# Fitting a nanobody to a helix of a tail assembly chaperone

The surface this nanobody covers is one side of a helix in a tail assembly chaperone, together with the start of the following loop. Charged side chains crowd one end, while leucines mix with polar residues further along.

Target sequence: MNADKFNRVIEEQLDRSSNVLLKKSTEYATDTDRLHNFKVAAALQGCDAKKALQGMMAKHTVSIYDMCNSNDIFGEEMWNEKITDHINYLLLLQAVVTEEREKMQEDPTATALESAVAYAE

Starting nanobody: QVQLQESGGGLVQAGDSLRLSCAASGRTSSIETMGWFRQAPGKEREFVAASTLTTKYADSVKGRFTISRNNAKNTVYLQMNSLKPEDTAVYYCVASERILLFLGRYPDEYEYWGQGTQVTVSS

Structure prediction before any mutation:
Amino acid sequence: MNADKFNRVIEEQLDRSSNVLLKKSTEYATDTDRLHNFKVAAALQGCDAKKALQGMMAKHTVSIYDMCNSNDIFGEEMWNEKITDHINYLLLLQAVVTEEREKMQEDPTATALESAVAYAE
Amino acid sequence: QVQLQESGGGLVQAGDSLRLSCAASGRTSSIETMGWFRQAPGKEREFVAASTLTTKYADSVKGRFTISRNNAKNTVYLQMNSLKPEDTAVYYCVASERILLFLGRYPDEYEYWGQGTQVTVSS
Repeated sequence: MNADKFNRVIEEQLDRSSNVLLKKSTEYATDTDRLHNFKVAAALQGCDAKKALQGMMAKHTVSIYDMCNSNDIFGEEMWNEKITDHINYLLLLQAVVTEEREKMQEDPTATALESAVAYAE
Repeated sequence: QVQLQESGGGLVQAGDSLRLSCAASGRTSSIETMGWFRQAPGKEREFVAASTLTTKYADSVKGRFTISRNNAKNTVYLQMNSLKPEDTAVYYCVASERILLFLGRYPDEYEYWGQGTQVTVSS
């Protein structure tokens, strides 16, 4: 695959993901917290948001592995859907991890950890 | 459906400025990306600029042209400064219902096209 075609394939995928995640959501009452579902799931399970997200993502990971291991031929629409779902959960994980890191920076323990990491380099 | 109407084209001298406008009508709430293409005589349609969540420009116009939008009026503008004879073309307003953040440089990515407005830059 030449560089121009490769770049186009990647750009199309990134825009598919962007159109799902960056358009205004209408499925839930709150536009104020894009991570609402993961926080509710975490509260219901007694865990943090990244563990709740991991649990919700697991079926999408399995779907990709099953499709890759199958001898069946899948259509473009199904590949686009499953790949987009998996990528989007990883992008949401990035948002969850970012929010948790920012909360740790308000804690003196998080500041001490950052100093220890810098020293170890 | 969405209809696009360009205005502001004309004849100017090299070094002059010109401002194009494009008004969108119809189902304008579905529009995520607006932009501009141009076509010089005997050439293919060429990307000029696009506005979605961010703005993008062709290398040939970067620093000289500025795209802006007035969402309340469903209007996109192209401010063209330091015009050159090479900028002579029919300028087309374009729109898409998709966010074209990484895409947006190819004509087949846009569902809606205006009729075009002529810009002529003389030496």

Numbering is sequential along each chain and follows no antibody scheme. The target site comprises Arg8, Glu11, Glu12, Leu14, Asp15, Ser18, Asn19 and Leu22 in the helix, and Lys23 in the loop. All higher numbers below belong to the nanobody, which meets the site mainly through its third binding loop, CDR3.

All structures and effects on binding here are computed, so treat them as plausible estimates rather than measurements. Each candidate is made from, and compared with, the current lead, meaning the best design so far.

## 1. Phe102→Pro

What happens when proline replaces this CDR3 phenylalanine?

The candidate ranks far worse and is dropped. Phe102 rests against the target's Glu11, Leu14 and Asp15 and makes a backbone hydrogen bond to Asp15. The variant cannot be placed reliably, plausibly because proline has neither a broad aromatic ring nor a backbone NH to donate.

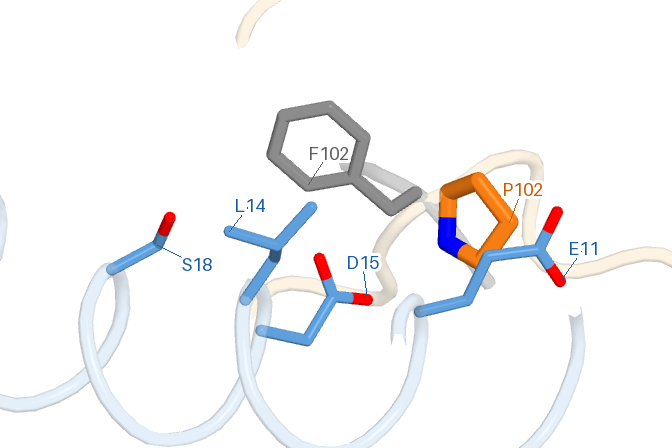
Phe102→Pro is laid onto the earlier pose near target Glu11, Leu14 and Asp15, with the old side chain gray, the new one orange and target residues blue. Here and below, any dashes link polar atoms that lie close in one sampled model; the description keeps to bonds found in a majority of the models.

## 2. Glu97→Leu/Leu100→Ile/Phe102→Met

How does CDR3 fare with these three nonpolar replacements?

They are predicted to diminish binding, so the starting design stays. Beforehand, Glu97 has a backbone hydrogen bond to target Lys23, Leu100 grazes Asp15, and Phe102 lies across the helix. No dependable arrangement emerges afterward, and the loss cannot be assigned to any one change.

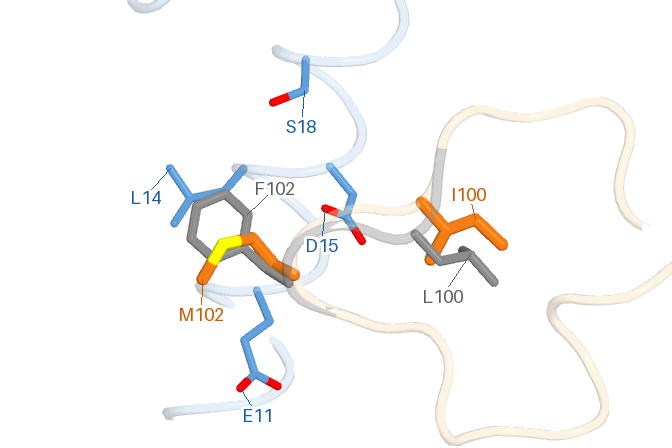
Phe102→Met and Leu100→Ile appear with target Glu11, Leu14, Asp15 and Ser18.

## 3. Leu100→Asn

What does a small amide do at position 100?

It ranks worse and is not kept. Leu100 only brushes the target's Asp15, yet with asparagine the nanobody's placement becomes uncertain. So faint a contact does not explain the result, although an effect on the loop's own shape is possible.

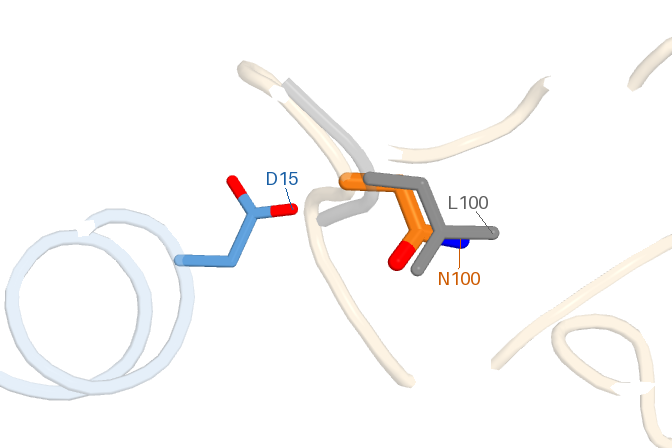
Leu100→Asn is shown beside target Asp15.

## 4. Tyr106→His

Does exchanging tyrosine for histidine alter the ranking?

The ranking is essentially unchanged, and tyrosine stays. Tyr106 makes only glancing contact with target Arg8, whereas histidine settles against Arg8 and hydrogen-bonds to Glu11. Extra contacts in a model do not necessarily make a better design.

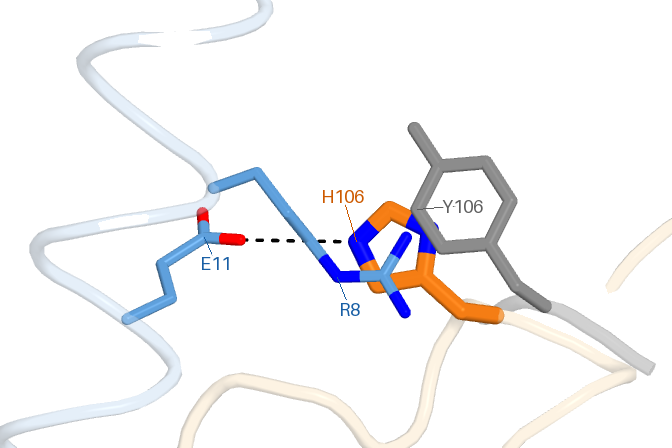
Tyr106→His is shown with target Arg8 and Glu11.

## 5. Leu101→Gln

What follows when this CDR3 leucine becomes glutamine?

The change is predicted to boost binding, and the candidate becomes the current lead. Both residues make the same backbone hydrogen bond to target Asp15, while the nanobody's Ile99 gains contact with Ser18. A neutral polar side chain may suit this spot and let the loop seat itself a little differently.

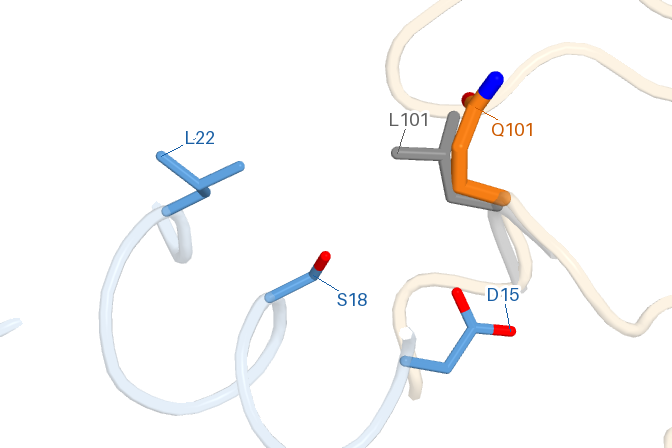
Leu101→Gln appears near target Asp15, Ser18 and Leu22.

## 6. Leu53→Ile/Thr54→Ile/Glu97→Asp

How do two isoleucines in CDR2 combine with a shorter acid in CDR3?

Together they rank far worse and are discarded. In the current lead, Leu53 scarcely reaches target Leu22, Thr54 has no lasting target contact, and Glu97 makes its backbone hydrogen bond to Lys23. The variant has no trustworthy bound structure. The changes might disturb either loop, but none is tested alone.

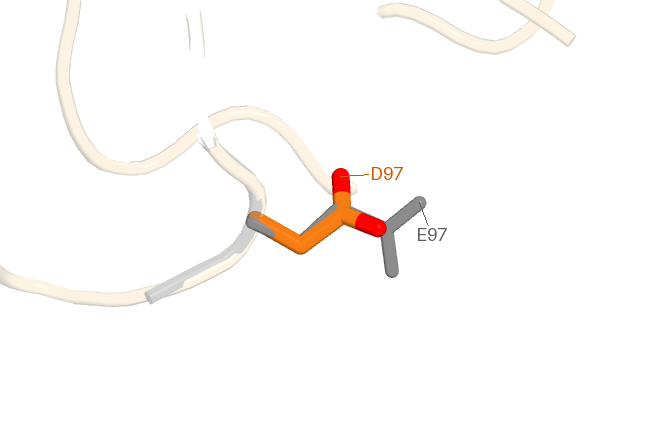
Glu97→Asp is laid onto the earlier pose, with no target residue close enough to draw.

## 7. Arg98→Gln/Phe102→Tyr/Glu109→Lys

What comes of removing one charge, adding a hydroxyl and reversing another charge?

This candidate ranks better, and all three changes carry forward. Gln98 lies against target Asn19, which Arg98 only skimmed. Tyr102 retains the phenylalanine's contacts with Glu11, Leu14 and Asp15.

Glu109, paired with target Arg8 at the start, has no steady partner by this stage. Lys109 forms a salt bridge with Glu12, though it also sits near the like charge of Arg8. The new bridge and the closer fit at Asn19 may both help, but their contributions cannot be separated.

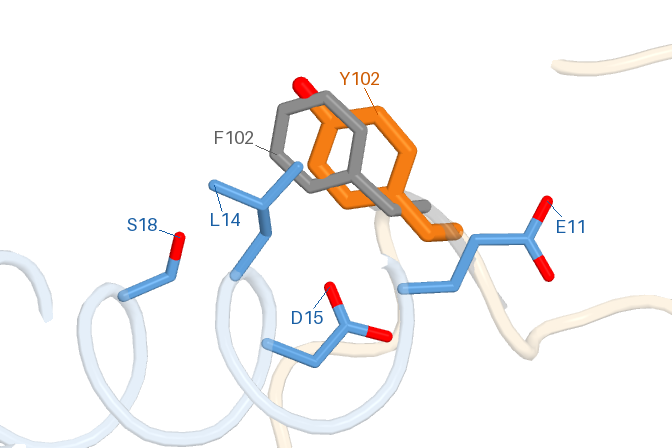
Phe102→Tyr is shown against target Glu11, Leu14, Asp15 and Ser18.

## 8. Leu100→Arg

How does a positive charge fare at position 100?

Predicted binding hardly moves, so leucine remains. Arginine merely grazes target Asp15, as leucine does, and forms no salt bridge. The nanobody's Leu103 also loses its packing against Asp15. The contacts leave open why arginine is tolerated where asparagine is not.

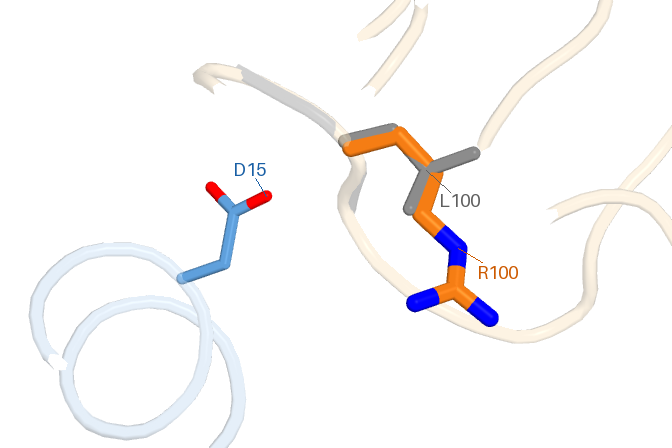
Leu100→Arg appears beside target Asp15.

## 9. Leu100→Ser/Tyr102→Thr/Leu103→Arg

What if the middle of CDR3 takes two small hydroxyl residues and an arginine?

The set is predicted to diminish binding greatly and is rejected. It removes the Tyr102 ring from target Glu11, Leu14 and Asp15, and replaces Leu103, which nestles among Arg8, Glu11, Glu12 and Asp15. Leu100 has little contact to lose. With no reliable placement for the variant, lost ring packing and crowding by arginine are only possible explanations.

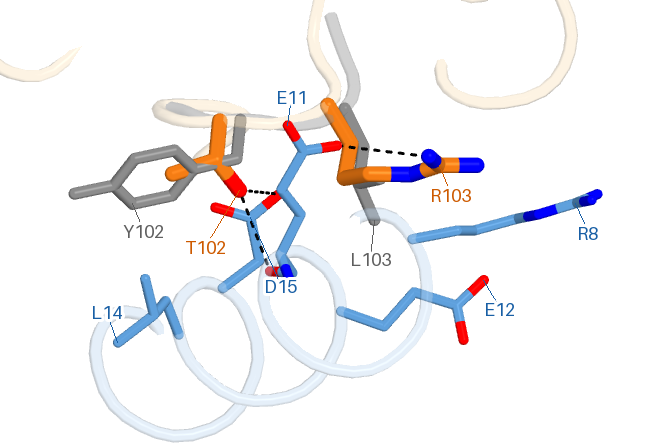
Leu103→Arg and Tyr102→Thr are shown with target Arg8, Glu11, Glu12, Leu14 and Asp15.

## 10. Leu103→Thr

What does threonine do in place of leucine at position 103?

It ranks better and joins the current lead. Thr103 gives up leucine's packing against target Arg8 and Asp15 but still touches Glu11 and Glu12. It keeps the backbone hydrogen bond to Asp15 and adds a side-chain one, suggesting that a small hydroxyl donor suits this acidic patch.

Elsewhere, Tyr106 gains a hydrogen bond to target Glu11, and Asp108 recovers the salt bridge to Arg8 seen at the start. Lys109 now rests against Glu12 and is no longer close to Arg8.

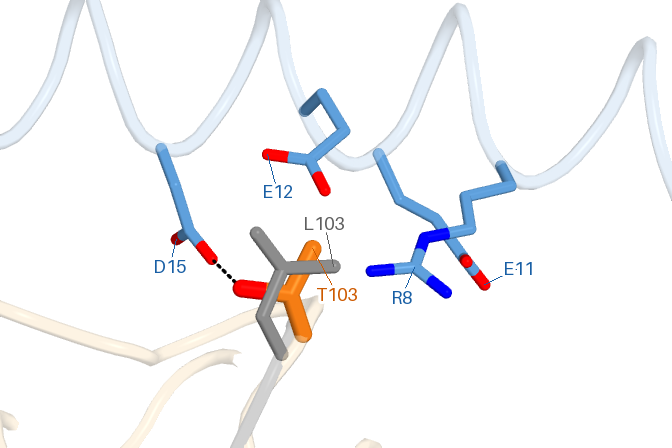
Leu103→Thr appears among target Arg8, Glu11, Glu12 and Asp15.

## 11. Gln101→His/Thr103→Arg/Lys109→Asn

How does the design respond when three previously changed positions change again?

It ranks far worse, leaving the current lead in place. Gln101 and Thr103 both hydrogen-bond to target Asp15, and Lys109 pairs with Glu12. The variant's contacts are too uncertain to read, but it lacks the threonine hydroxyl and the lysine charge. Arg103 also features in candidate 9, which makes it a suspect without isolating it.

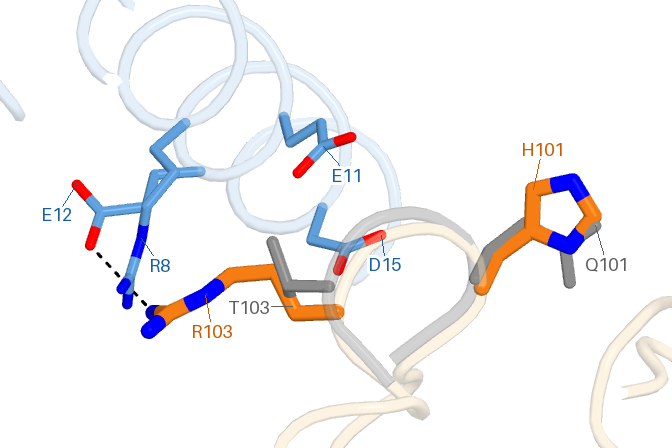
Thr103→Arg and Gln101→His are shown near target Arg8, Glu11, Glu12 and Asp15.

## 12. Tyr106→Phe

What is the effect of removing this tyrosine's hydroxyl?

The candidate ranks about level, and Tyr106 is retained. Phenylalanine still leans on target Arg8 but cannot hydrogen-bond to Glu11, and the nanobody's Lys109 loses its packing against Glu12. Taken with the histidine result, this suggests that the aromatic ring matters more than the hydrogen bond.

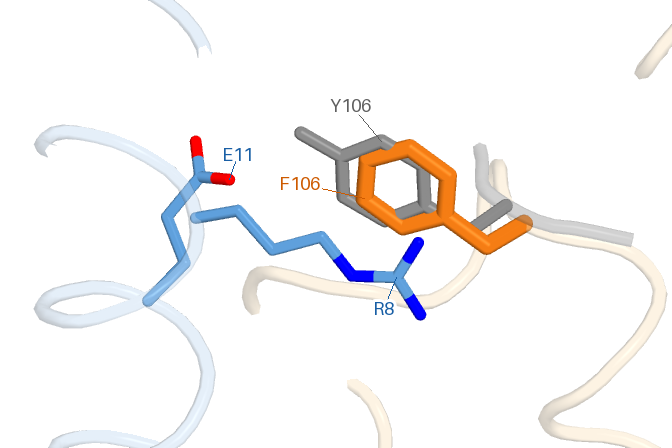
Tyr106→Phe appears with target Arg8 and Glu11.

## 13. Leu53→Trp

How does a large aromatic side chain fare in CDR2?

Tryptophan is predicted to diminish binding and is left out. It presses against target Ser18 and Leu22, whereas leucine hardly reaches Leu22. The added contact does not account for the decline, though the extra bulk might strain neighboring loops.

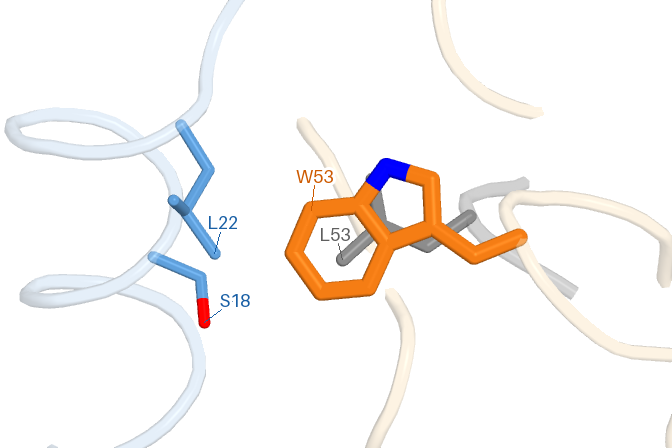
Leu53→Trp is shown beside target Ser18 and Leu22.

## 14. Ile99→Thr/Gln101→Leu/Thr103→Ile

What happens when position 99 turns polar while 101 and 103 turn nonpolar?

The result ranks far worse and is set aside. Thr99 keeps the backbone hydrogen bond to target Asn19 but loses isoleucine's packing against Ser18, Asn19, Leu22 and Lys23. Leu101 keeps its backbone bond to Asp15 and adds contact with Ser18. Ile103 touches Glu11, Glu12 and Asp15 without any of threonine's hydrogen bonds.

The nanobody's Glu32 and Glu97 also let go of Lys23, Gln98 leaves Asn19, and Lys109 approaches the like charge of Arg8. Both ends of the interface appear to suffer, so no single change takes the blame.

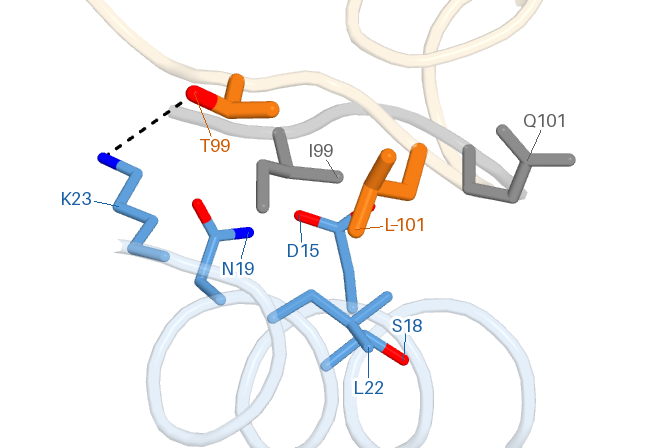
Ile99→Thr and Gln101→Leu appear with target Asp15, Ser18, Asn19, Leu22 and Lys23.

## 15. Tyr102→Trp

What does a larger ring do at position 102?

It makes little difference to predicted binding, and tyrosine stays. Tryptophan covers the same target residues, Glu11, Leu14 and Asp15, and preserves the backbone hydrogen bond to Asp15. The position seems to accept aromatic rings of different sizes.

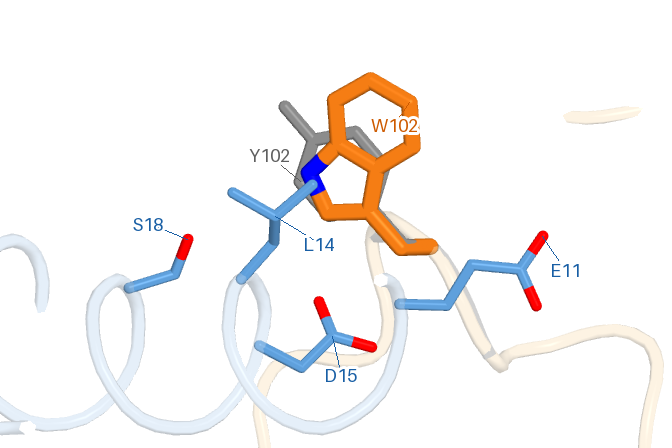
Tyr102→Trp is shown against target Glu11, Leu14, Asp15 and Ser18.

## 16. Tyr106→Pro

How does proline compare with tyrosine at position 106?

Proline ranks worse and is not adopted. Tyrosine's contacts with target Arg8 and Glu11 disappear. So do the salt bridges from the nanobody's Arg105 to Glu11 and Asp108 to Arg8, along with Lys109's packing against Glu12. Since histidine and phenylalanine are tolerated, the cause may be the missing aromatic ring, proline's constrained backbone, or both.

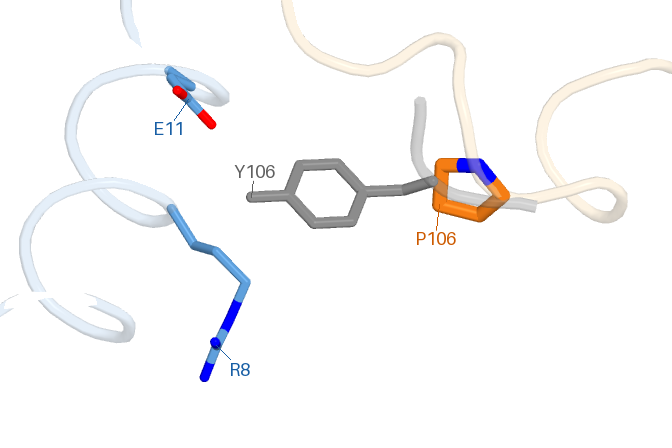
Tyr106→Pro appears near target Arg8 and Glu11.

## 17. Gln101→Arg

What follows when this glutamine becomes arginine?

The change is predicted to diminish binding, so glutamine remains. The backbone hydrogen bond to target Asp15 persists, and the contacts offer no explanation. Glutamine outranks both leucine and arginine here, which hints at a preference for a polar but uncharged side chain.

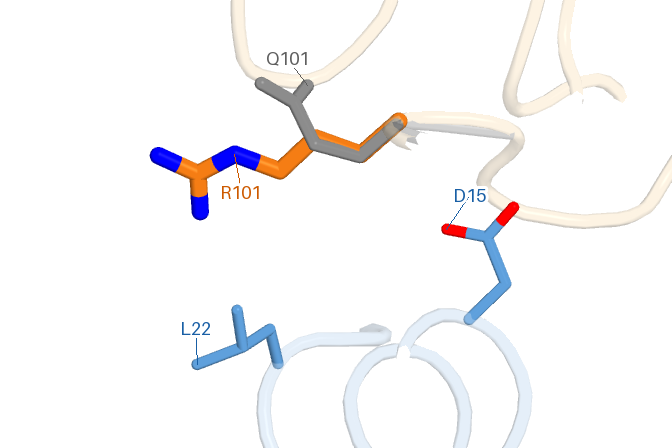
Gln101→Arg is shown with target Asp15 and Leu22.

## What this target wants from a binder

The best design overall is candidate 10, which carries Arg98→Gln/Leu101→Gln/Phe102→Tyr/Leu103→Thr/Glu109→Lys. It ranks far better than the start, and its interface is predicted with confidence.

Final nanobody: QVQLQESGGGLVQAGDSLRLSCAASGRTSSIETMGWFRQAPGKEREFVAASTLTTKYADSVKGRFTISRNNAKNTVYLQMNSLKPEDTAVYYCVASEQILQYTGRYPDKYEYWGQGTQVTVSS

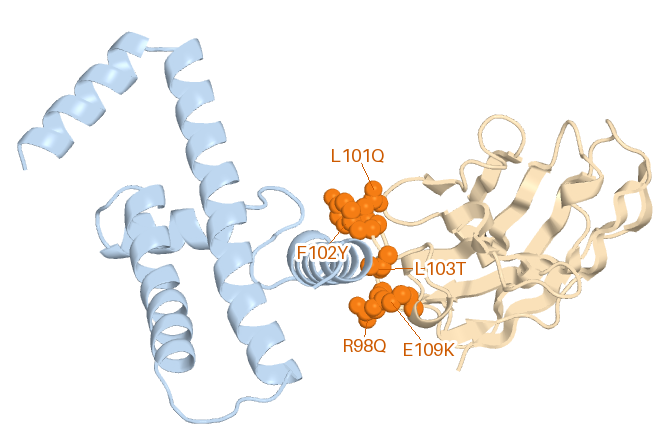
The whole final complex shows the target in pale blue and the nanobody in pale orange, with side chains that differ from the start as orange spheres.

The predictions favor a CDR3 anchored on target Asp15 by backbone hydrogen bonds from positions 101 to 103. The preferred side chains there are a neutral amide at 101, an aromatic ring at 102 over target Glu11 and Leu14, and threonine at 103, whose hydroxyl also reaches Asp15.

Toward the target's loop, the favored design places nonpolar Ile99 across Ser18, Asn19, Leu22 and Lys23, supported by the nanobody's Gln98 at Asn19 and its Glu32 and Glu97 at Lys23. At the charged end, it sets an aromatic residue at 106 against target Arg8, and pairs Arg105, Asp108 and Lys109 with target Glu11, Arg8 and Glu12, respectively.

The predictions argue against proline at 102 or 106, asparagine at 100, arginine at 101 and tryptophan at 53. Arginine at 103, threonine at 99, methionine or threonine at 102, and replacements for Glu97 also warrant caution, though they appear only alongside other changes.